The target is bacterial signal peptidase I.

Target sequence: MFPTFKSGQHVLVSRAYWLVGPIKDNDVVVLTDTGPTGYIIKRVMWSAGETVNWKWAPENYDIRKGPFVVPPGCVYVLGDNRPESEDSRKFGPRKVEEILGKVLVR

Starting binder sequence: SLSDEEARRIVAEMAGMSDEEIARRLASLSRREILEVLVEAVENIERYEELFPRLLEILSKLFGRPLGMEYVVAHIEDGGVRAQPVRLANQ

This is the structural model for those sequences.
């Protein structure tokens, strides 16, 4: 997520959606992951039912099938450091159950 | 909402207060302002190591909900994050 968040930084993550609101587009979320840290941090770019911009669609998506639409119960996430990020372009949409919470910013 | 300077000042002041004084101060803030104080406390967690857990415990009582299960402090690392559950002082 460079430069939005830097290595060594501490951030507050909330899943108190009754207080901080539901997850929406442009929110930053922490997701469960199978990697060495167990979690990744990404930005929600598209939510369920929305059409993913063609230039950010999954890498091997066949555009002849029509636009890529985010499945129900999922979000489509990108890292802010686009060239360096492994995100939904590679692993596809993520289920909302995989979201630990959203990152609170001032 | 609070400016960066106001949030930093409030957090610094709270670090020297009793739990009762903190509760009164938080009760005087809007929900948005409370969240801004929490974010500031977490951003400076190495300086105020015990403040954030204290704030959550006090707020849990004020809201009547166990906030410790709904908040996590995450440490940004190369290629991911390390998430730690909040440990309340009276656990």
């Amino acid at each position: 997520m460079f430069p939005t968040f830097k290595s060594g930084q501490h951030v507050l993550v909330s899943r108190a959606y009754w207080l901080v609101g539901p997850i929406k587009d442009n929110d930053v979320v922490v997701l469960t992951d199978t990697g060495p840290t167990g979690y990744i941090i990404k930005r929600v770019m598209w939510s369920a039912g929305e059409t993913v911009n063609w230039k950010w669609a999954p890498e091997n998506y066949d555009i002849r099938k029509g636009p890529f639409v985010v499945p129900p119960g999922c979000v489509y996430v990108l890292g802010d450091n686009r060239p360096e990020s492994e995100d939904s372009r590679k692993f596809g949409p993520r289920k909302v159950e995989e979201i630990l919470g959203k990152v609170l910013v001032r | 909402s609070l400016s960066d300077e106001e949030a930093r000042r409030i957090v610094a002041e709270m670090a020297g207060m009793s739990d009762e004084e903190i509760a009164r101060r938080l009760a005087s803030l809007s929900r948005r302002e409370i969240l801004e104080v929490l974010v500031e406390a977490v951003e400076n967690i190495e300086r105020y190591e015990e403040l954030f857990p204290r704030l959550l415990e006090i707020l849990s009582k004020l809201f009547g909900r166990p906030l410790g299960m709904e908040y996590v402090v995450a440490h940004i690392e190369d290629g991911g994050v390390r998430a730690q559950p909040v440990r309340l002082a009276n656990q």

All structures and binding effects described here are computed predictions, not measurements.

Under H75R, predicted binding to the target is better than for the starting design. In the binder's first strand, H75 lies against target G8 and H10 and hydrogen-bonds to the G8 backbone. Arginine keeps the packing but loses that bond, and binder D78 loses its bond to target S7, so the contacts do not explain the gain. This variant becomes the reference, the design that substitutions are made in and compared with.

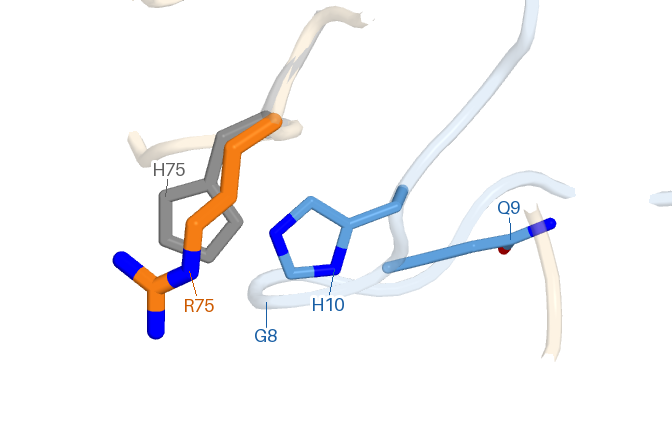
H75R beside target G8, Q9 and H10, with the old side chain gray, the new one orange and target residues blue. Each close-up shows one of several predicted models, with close polar atoms joined by dashes; the discussion ignores those that don't recur across predictions.

The model says R75L weakens the interface with the target. Leucine still rests against target G8 and H10, which suggests that this spot prefers the reach or polarity of arginine to a shorter, purely hydrophobic side chain. R75 stays.

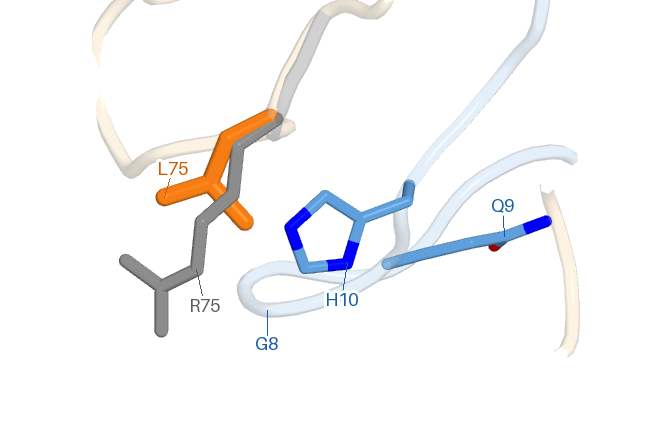
R75L with target G8, Q9 and H10.

For I45R, the predicted consequence is that binding worsens greatly. Either side chain meets target H10 from the binder's third helix, but with arginine the neighboring E46 loses its own H10 contact. A long, charged residue probably fits poorly where compact isoleucine sits. The reference keeps I45.

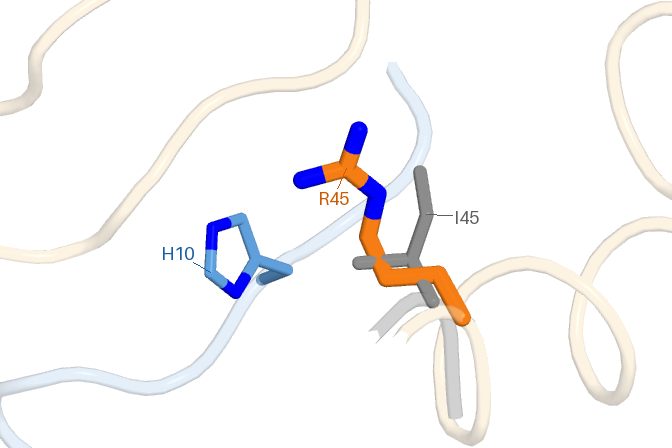
I45R with target H10.

Under R65E, binding is expected to be worse. This binder loop position lies against target W18 before and after, while binder Y71 loses its hydrogen bond to target S14. An indole ring generally pairs better with a positive group than with a carboxylate, which may contribute. R65 is retained.

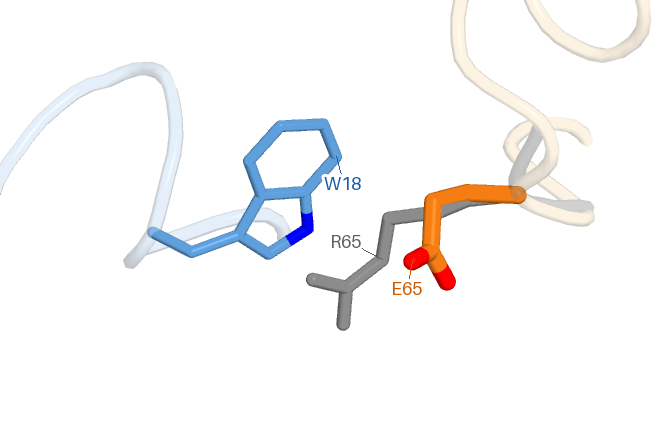
R65E with target W18.

The model says E46N, V72A, V73L and R75T together weaken the interface severely. Binder positions 46 and 73 now only graze target H10, and position 72 leaves target L100, although T75 adds a hydrogen bond to H10. Binder I76 also loses target V11, and the binder V81 backbone loses its bond to target T37. No single substitution can be blamed, and none is kept.

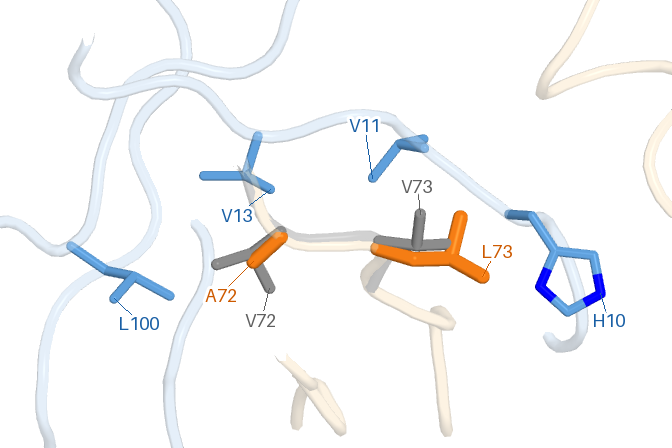
V72A and V73L with target H10, V11, V13 and L100.

For V72A alone, the prediction is that binding holds. Alanine preserves the first strand's backbone pairing with target V13, but contact with target L100 disappears, as does the bond from binder V81 to target T37. These losses therefore seem insufficient by themselves to explain the preceding variant's decline. The reference keeps V72.

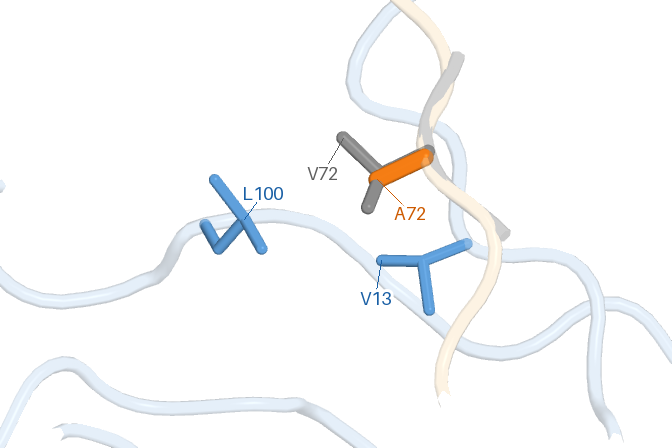
V72A with target V13 and L100.

Under D78R, computed binding is essentially unaffected. Both side chains merely brush target S7 from a binder loop, so the charge reversal presumably has little to act on. D78 stays in the reference.

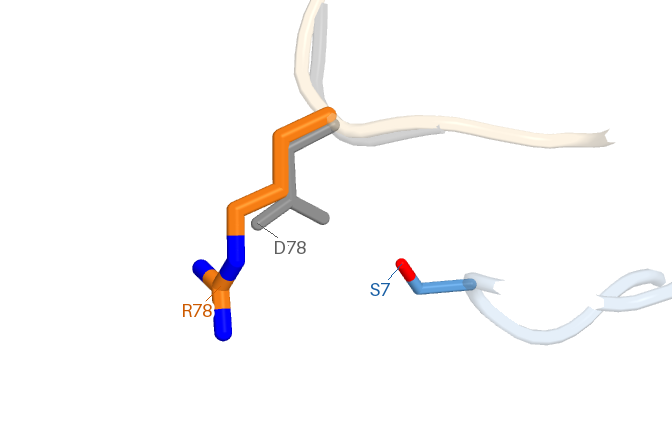
D78R with target S7.

The model says F63N weakens the interface. From the binder's fourth helix, phenylalanine covers target W18 and L19, whereas the small, polar asparagine makes no lasting contact. Binder L35 and E70 also lose packing against target L19 and R15, respectively, and binder Y71 loses its bond to target S14. The ring appears to support this whole hydrophobic patch, and it is retained.

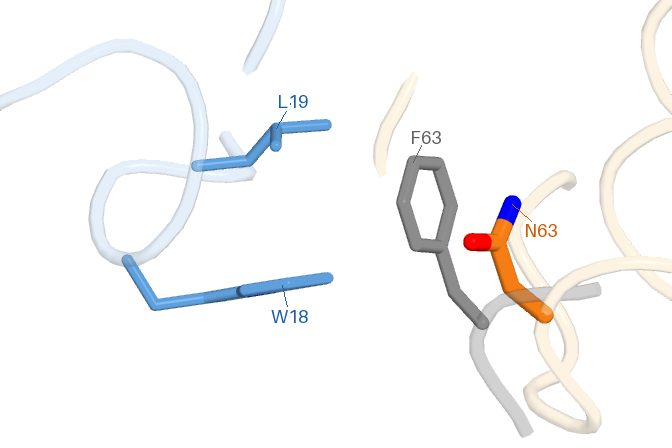
F63N with target W18 and L19.

With E46W, the modelled result is that binding worsens. Glutamate in the binder's third helix sits against target H10, but tryptophan finds no stable partner. Its bulk apparently cannot settle in the same place, and the reference keeps E46.

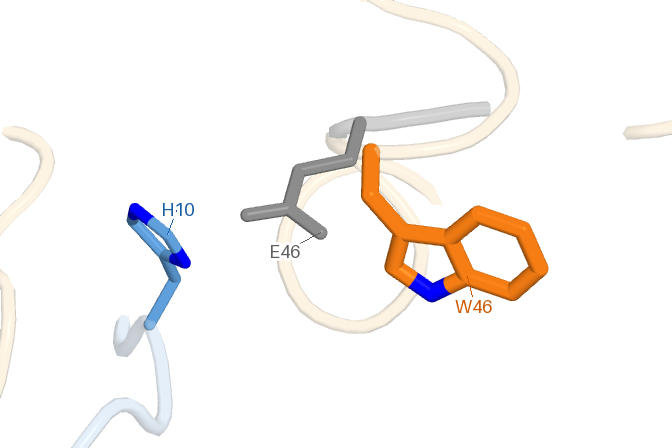
E46W with target H10.

Under I76Q, predicted binding is better. In the binder's first strand, isoleucine contacts target F5, K6, S7, Q9 and V11 and pairs its backbone with G8 and Q9. Glutamine instead hydrogen-bonds to the target F5 backbone and lies against S7, to which its own backbone bonds.

The pose shifts as well: binder L67 moves from target W18 to L19, binder G68 replaces E70 in pairing with target R15, and binder M69 reaches target L12. The gain may belong to this rearrangement as much as to the new amide. This variant becomes the reference.

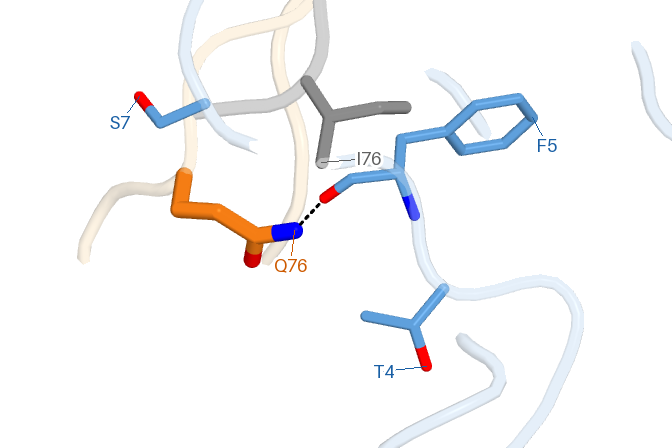
I76Q with target T4, F5 and S7, the old binder overlaid on the new pose.

The model says R31E, L35F, E46A and Q76F together weaken the interface greatly. In the binder's third helix, E31 loses target L19, A46 loses target H10, and F35 leaves target L19 and V20 for L104 and V105. The pose shifts, with binder F76 against target M1, F5 and I41 and its backbone paired with G8 and Q9 again. Uncovering target L19 is a plausible cost, but the substitutions are not separated. All are discarded.

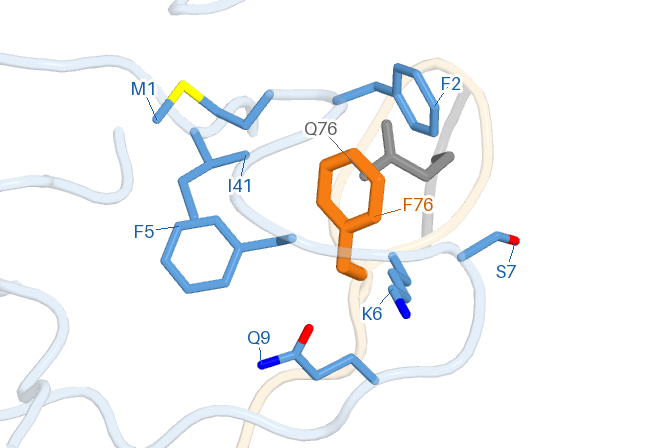
Q76F with target M1, F5, Q9, I41 and nearby residues, the old binder overlaid on the new pose.

For G80V with A83H, the expected consequence is that binding holds. In the binder's second strand, V80 takes over the packing against target V30, Y39 and I41 and the backbone pairing with Y39, while H83 disengages. Binder D78 gains backbone partners in target M1 and I41, while binder Q76 and G79 lose hydrogen bonds. This looks like an even trade, and the reference is unchanged.

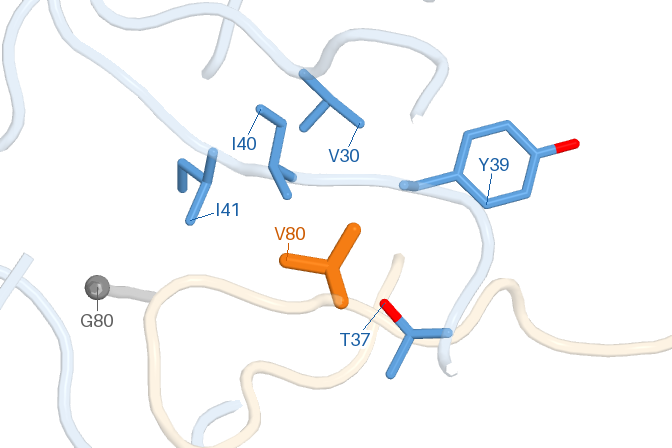
G80V with target V30, T37, Y39, I40 and I41, the old binder overlaid on the new pose.

Under V72A, now made in the Q76 reference, predicted binding is again about the same. In this pose binder position 72 pairs its backbone with target V11, and alanine keeps that pairing while giving up side-chain contact with target V13. The valine side chain seems to add little in either pose, but alanine offers no gain and is not adopted.

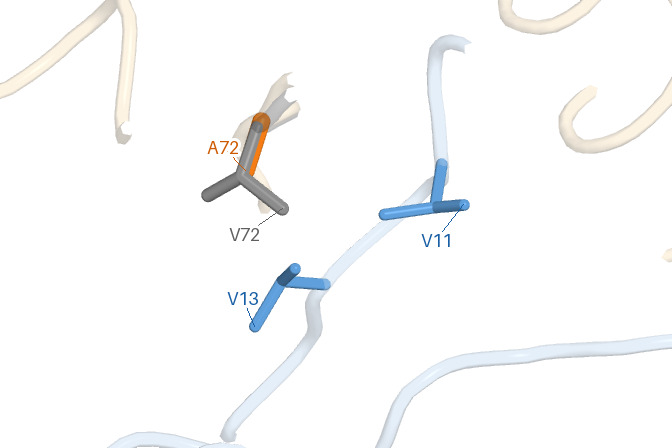
V72A with target V11 and V13.

The model says V81I leaves the interface about as strong as before. In the binder's second strand, either residue lies against target I41 and pairs with its backbone, so the extra carbon apparently adds little. Elsewhere, binder V39 gains target V105, while binder L67 and V73 lose target L19 and H10, respectively. V81 stays.

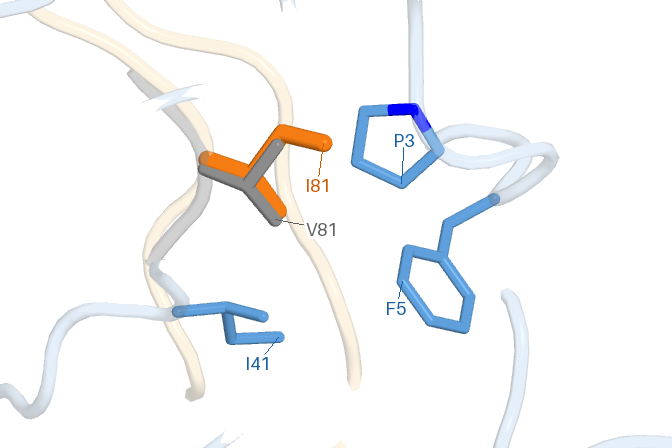
V81I with target P3, F5 and I41.

With V72F and D78P, the computed result is that binding improves. Binder F72 keeps the backbone pairing with target V11 and the contact with V13, and its ring extends to target Y39 and L100. The binder G68 backbone gains a bond to target S14, while binder A83 loses packing against Y39. Position 78 has no persistent contact before or after. Wider hydrophobic coverage is a likely explanation, though proline could help by stiffening its loop. Both substitutions enter the reference.

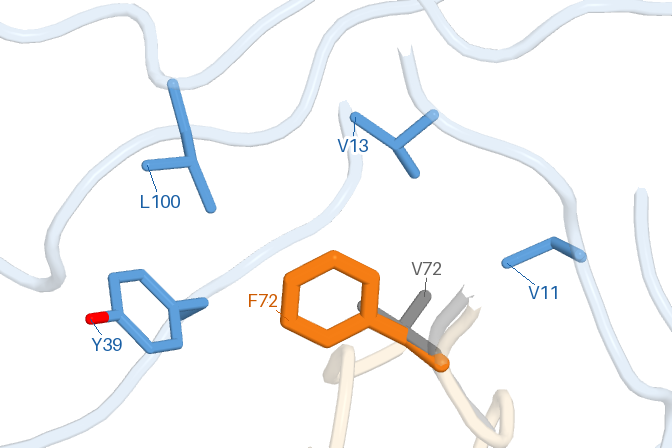
V72F with target V11, V13, Y39 and L100.

Under M69P, Y71F, Q76I and A83V together, binding is predicted to be better. The pose shifts back toward the starting arrangement, with binder E70 paired to target R15 and binder L67 on target W18. Binder position 71 leaves target H10 to spread across L12, S14, A16, L19 and V20, a largely nonpolar surface suited to phenylalanine.

Binder I76 regains its broad contact around target F5 and its pairing with G8 and Q9. Binder P69 trades packing against target L12 and S14 for a backbone bond to R15, and binder V83 lies against target Y39 and L100. Since I76Q alone is favored earlier, the preference at position 76 may depend on its neighbors, or the other substitutions may outweigh a cost. The whole set enters the reference.

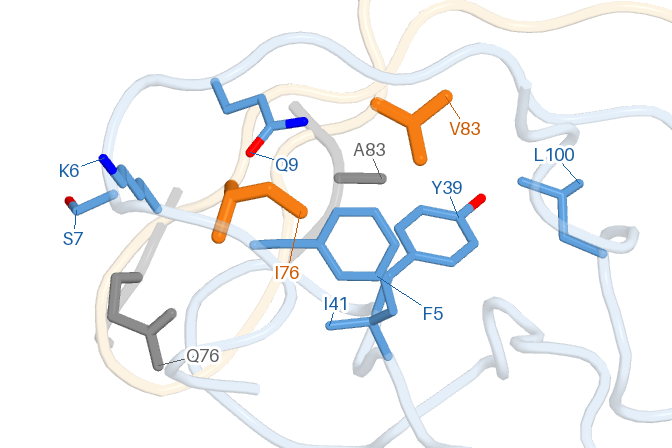
Q76I and A83V with target F5, K6, S7, Q9, Y39, I41 and L100, the old binder overlaid on the new pose.

The model says F71I weakens the interface. At this first-strand position, isoleucine still meets target L12 and S14 but no longer reaches A16, L19 or V20. Binder F52 loses target L12, and binder E70 loses its salt bridge to target R15. New contacts, including binder L38 with target L12, apparently fail to make up for the ring's reach. F71 stays.

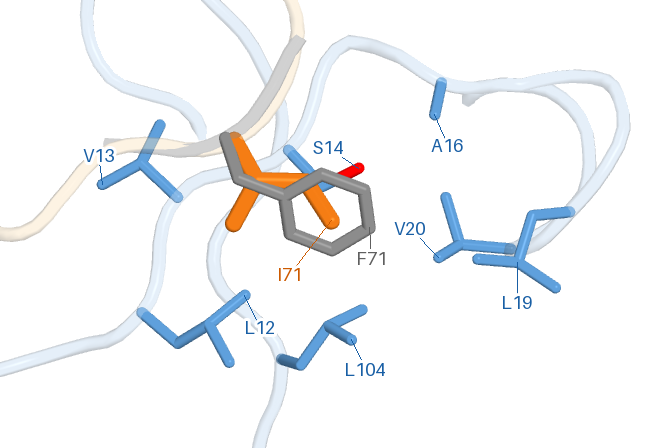
F71I with target L12, S14, A16, L19, V20 and nearby residues.

For L35Y, F71K, A74I and V81E together, the prediction is that binding worsens sharply. The binder cannot be placed reliably on the target, so its new contacts are unknown. In the reference, binder L35 and F71 cover target L19 and V20, binder A74 pairs with target V11, and binder V81 lies against target V30, Y39 and I41. Putting charges on nonpolar surfaces and adding bulk could both be disruptive, but neither is isolated. The reference stands.

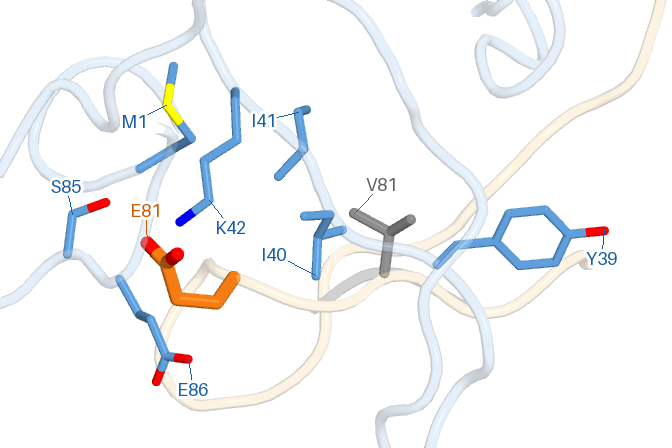
V81E with target Y39, I40, I41, K42 and nearby residues, the variant overlaid on the earlier design's pose.

The best design is this last reference, which carries M69P, Y71F, V72F, H75R, D78P and A83V, with position 76 back to isoleucine. It is predicted to bind far better than the starting design, and its interface is modelled with confidence.

Final binder sequence: SLSDEEARRIVAEMAGMSDEEIARRLASLSRREILEVLVEAVENIERYEELFPRLLEILSKLFGRPLGPEFFVARIEPGGVRVQPVRLANQ

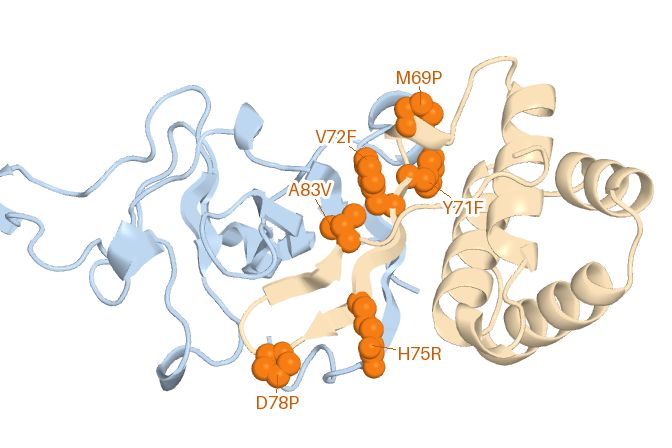
The final complex, with the target pale blue, the binder pale orange and side chains that differ from the start as orange spheres.

The predictions favor a binder whose first strand and preceding loop pair backbone to backbone along target G8 to R15, through positions 70, 72, 74 and 76, while V81 in the second strand pairs with target Y39. On that framework they favor an aromatic ring at 71 spanning target L12 to V20, with binder F63, L35 and R65 around target W18 and L19. Phenylalanine at 72, reaching target V13 and L100, and valine at 83, against target Y39, belong to favored combinations but are not tested alone. Binder position 76 takes isoleucine or glutamine, depending on the pose, and position 81 accepts valine or isoleucine.

Around target H10, the predictions favor binder R75, a compact hydrophobic residue at 45 and glutamate at 46, while loop position 78 is tolerant. They disfavor replacing the rings at 63 or 71 with smaller side chains, reversing the charge at 65, and placing arginine at 45, tryptophan at 46 or leucine at 75.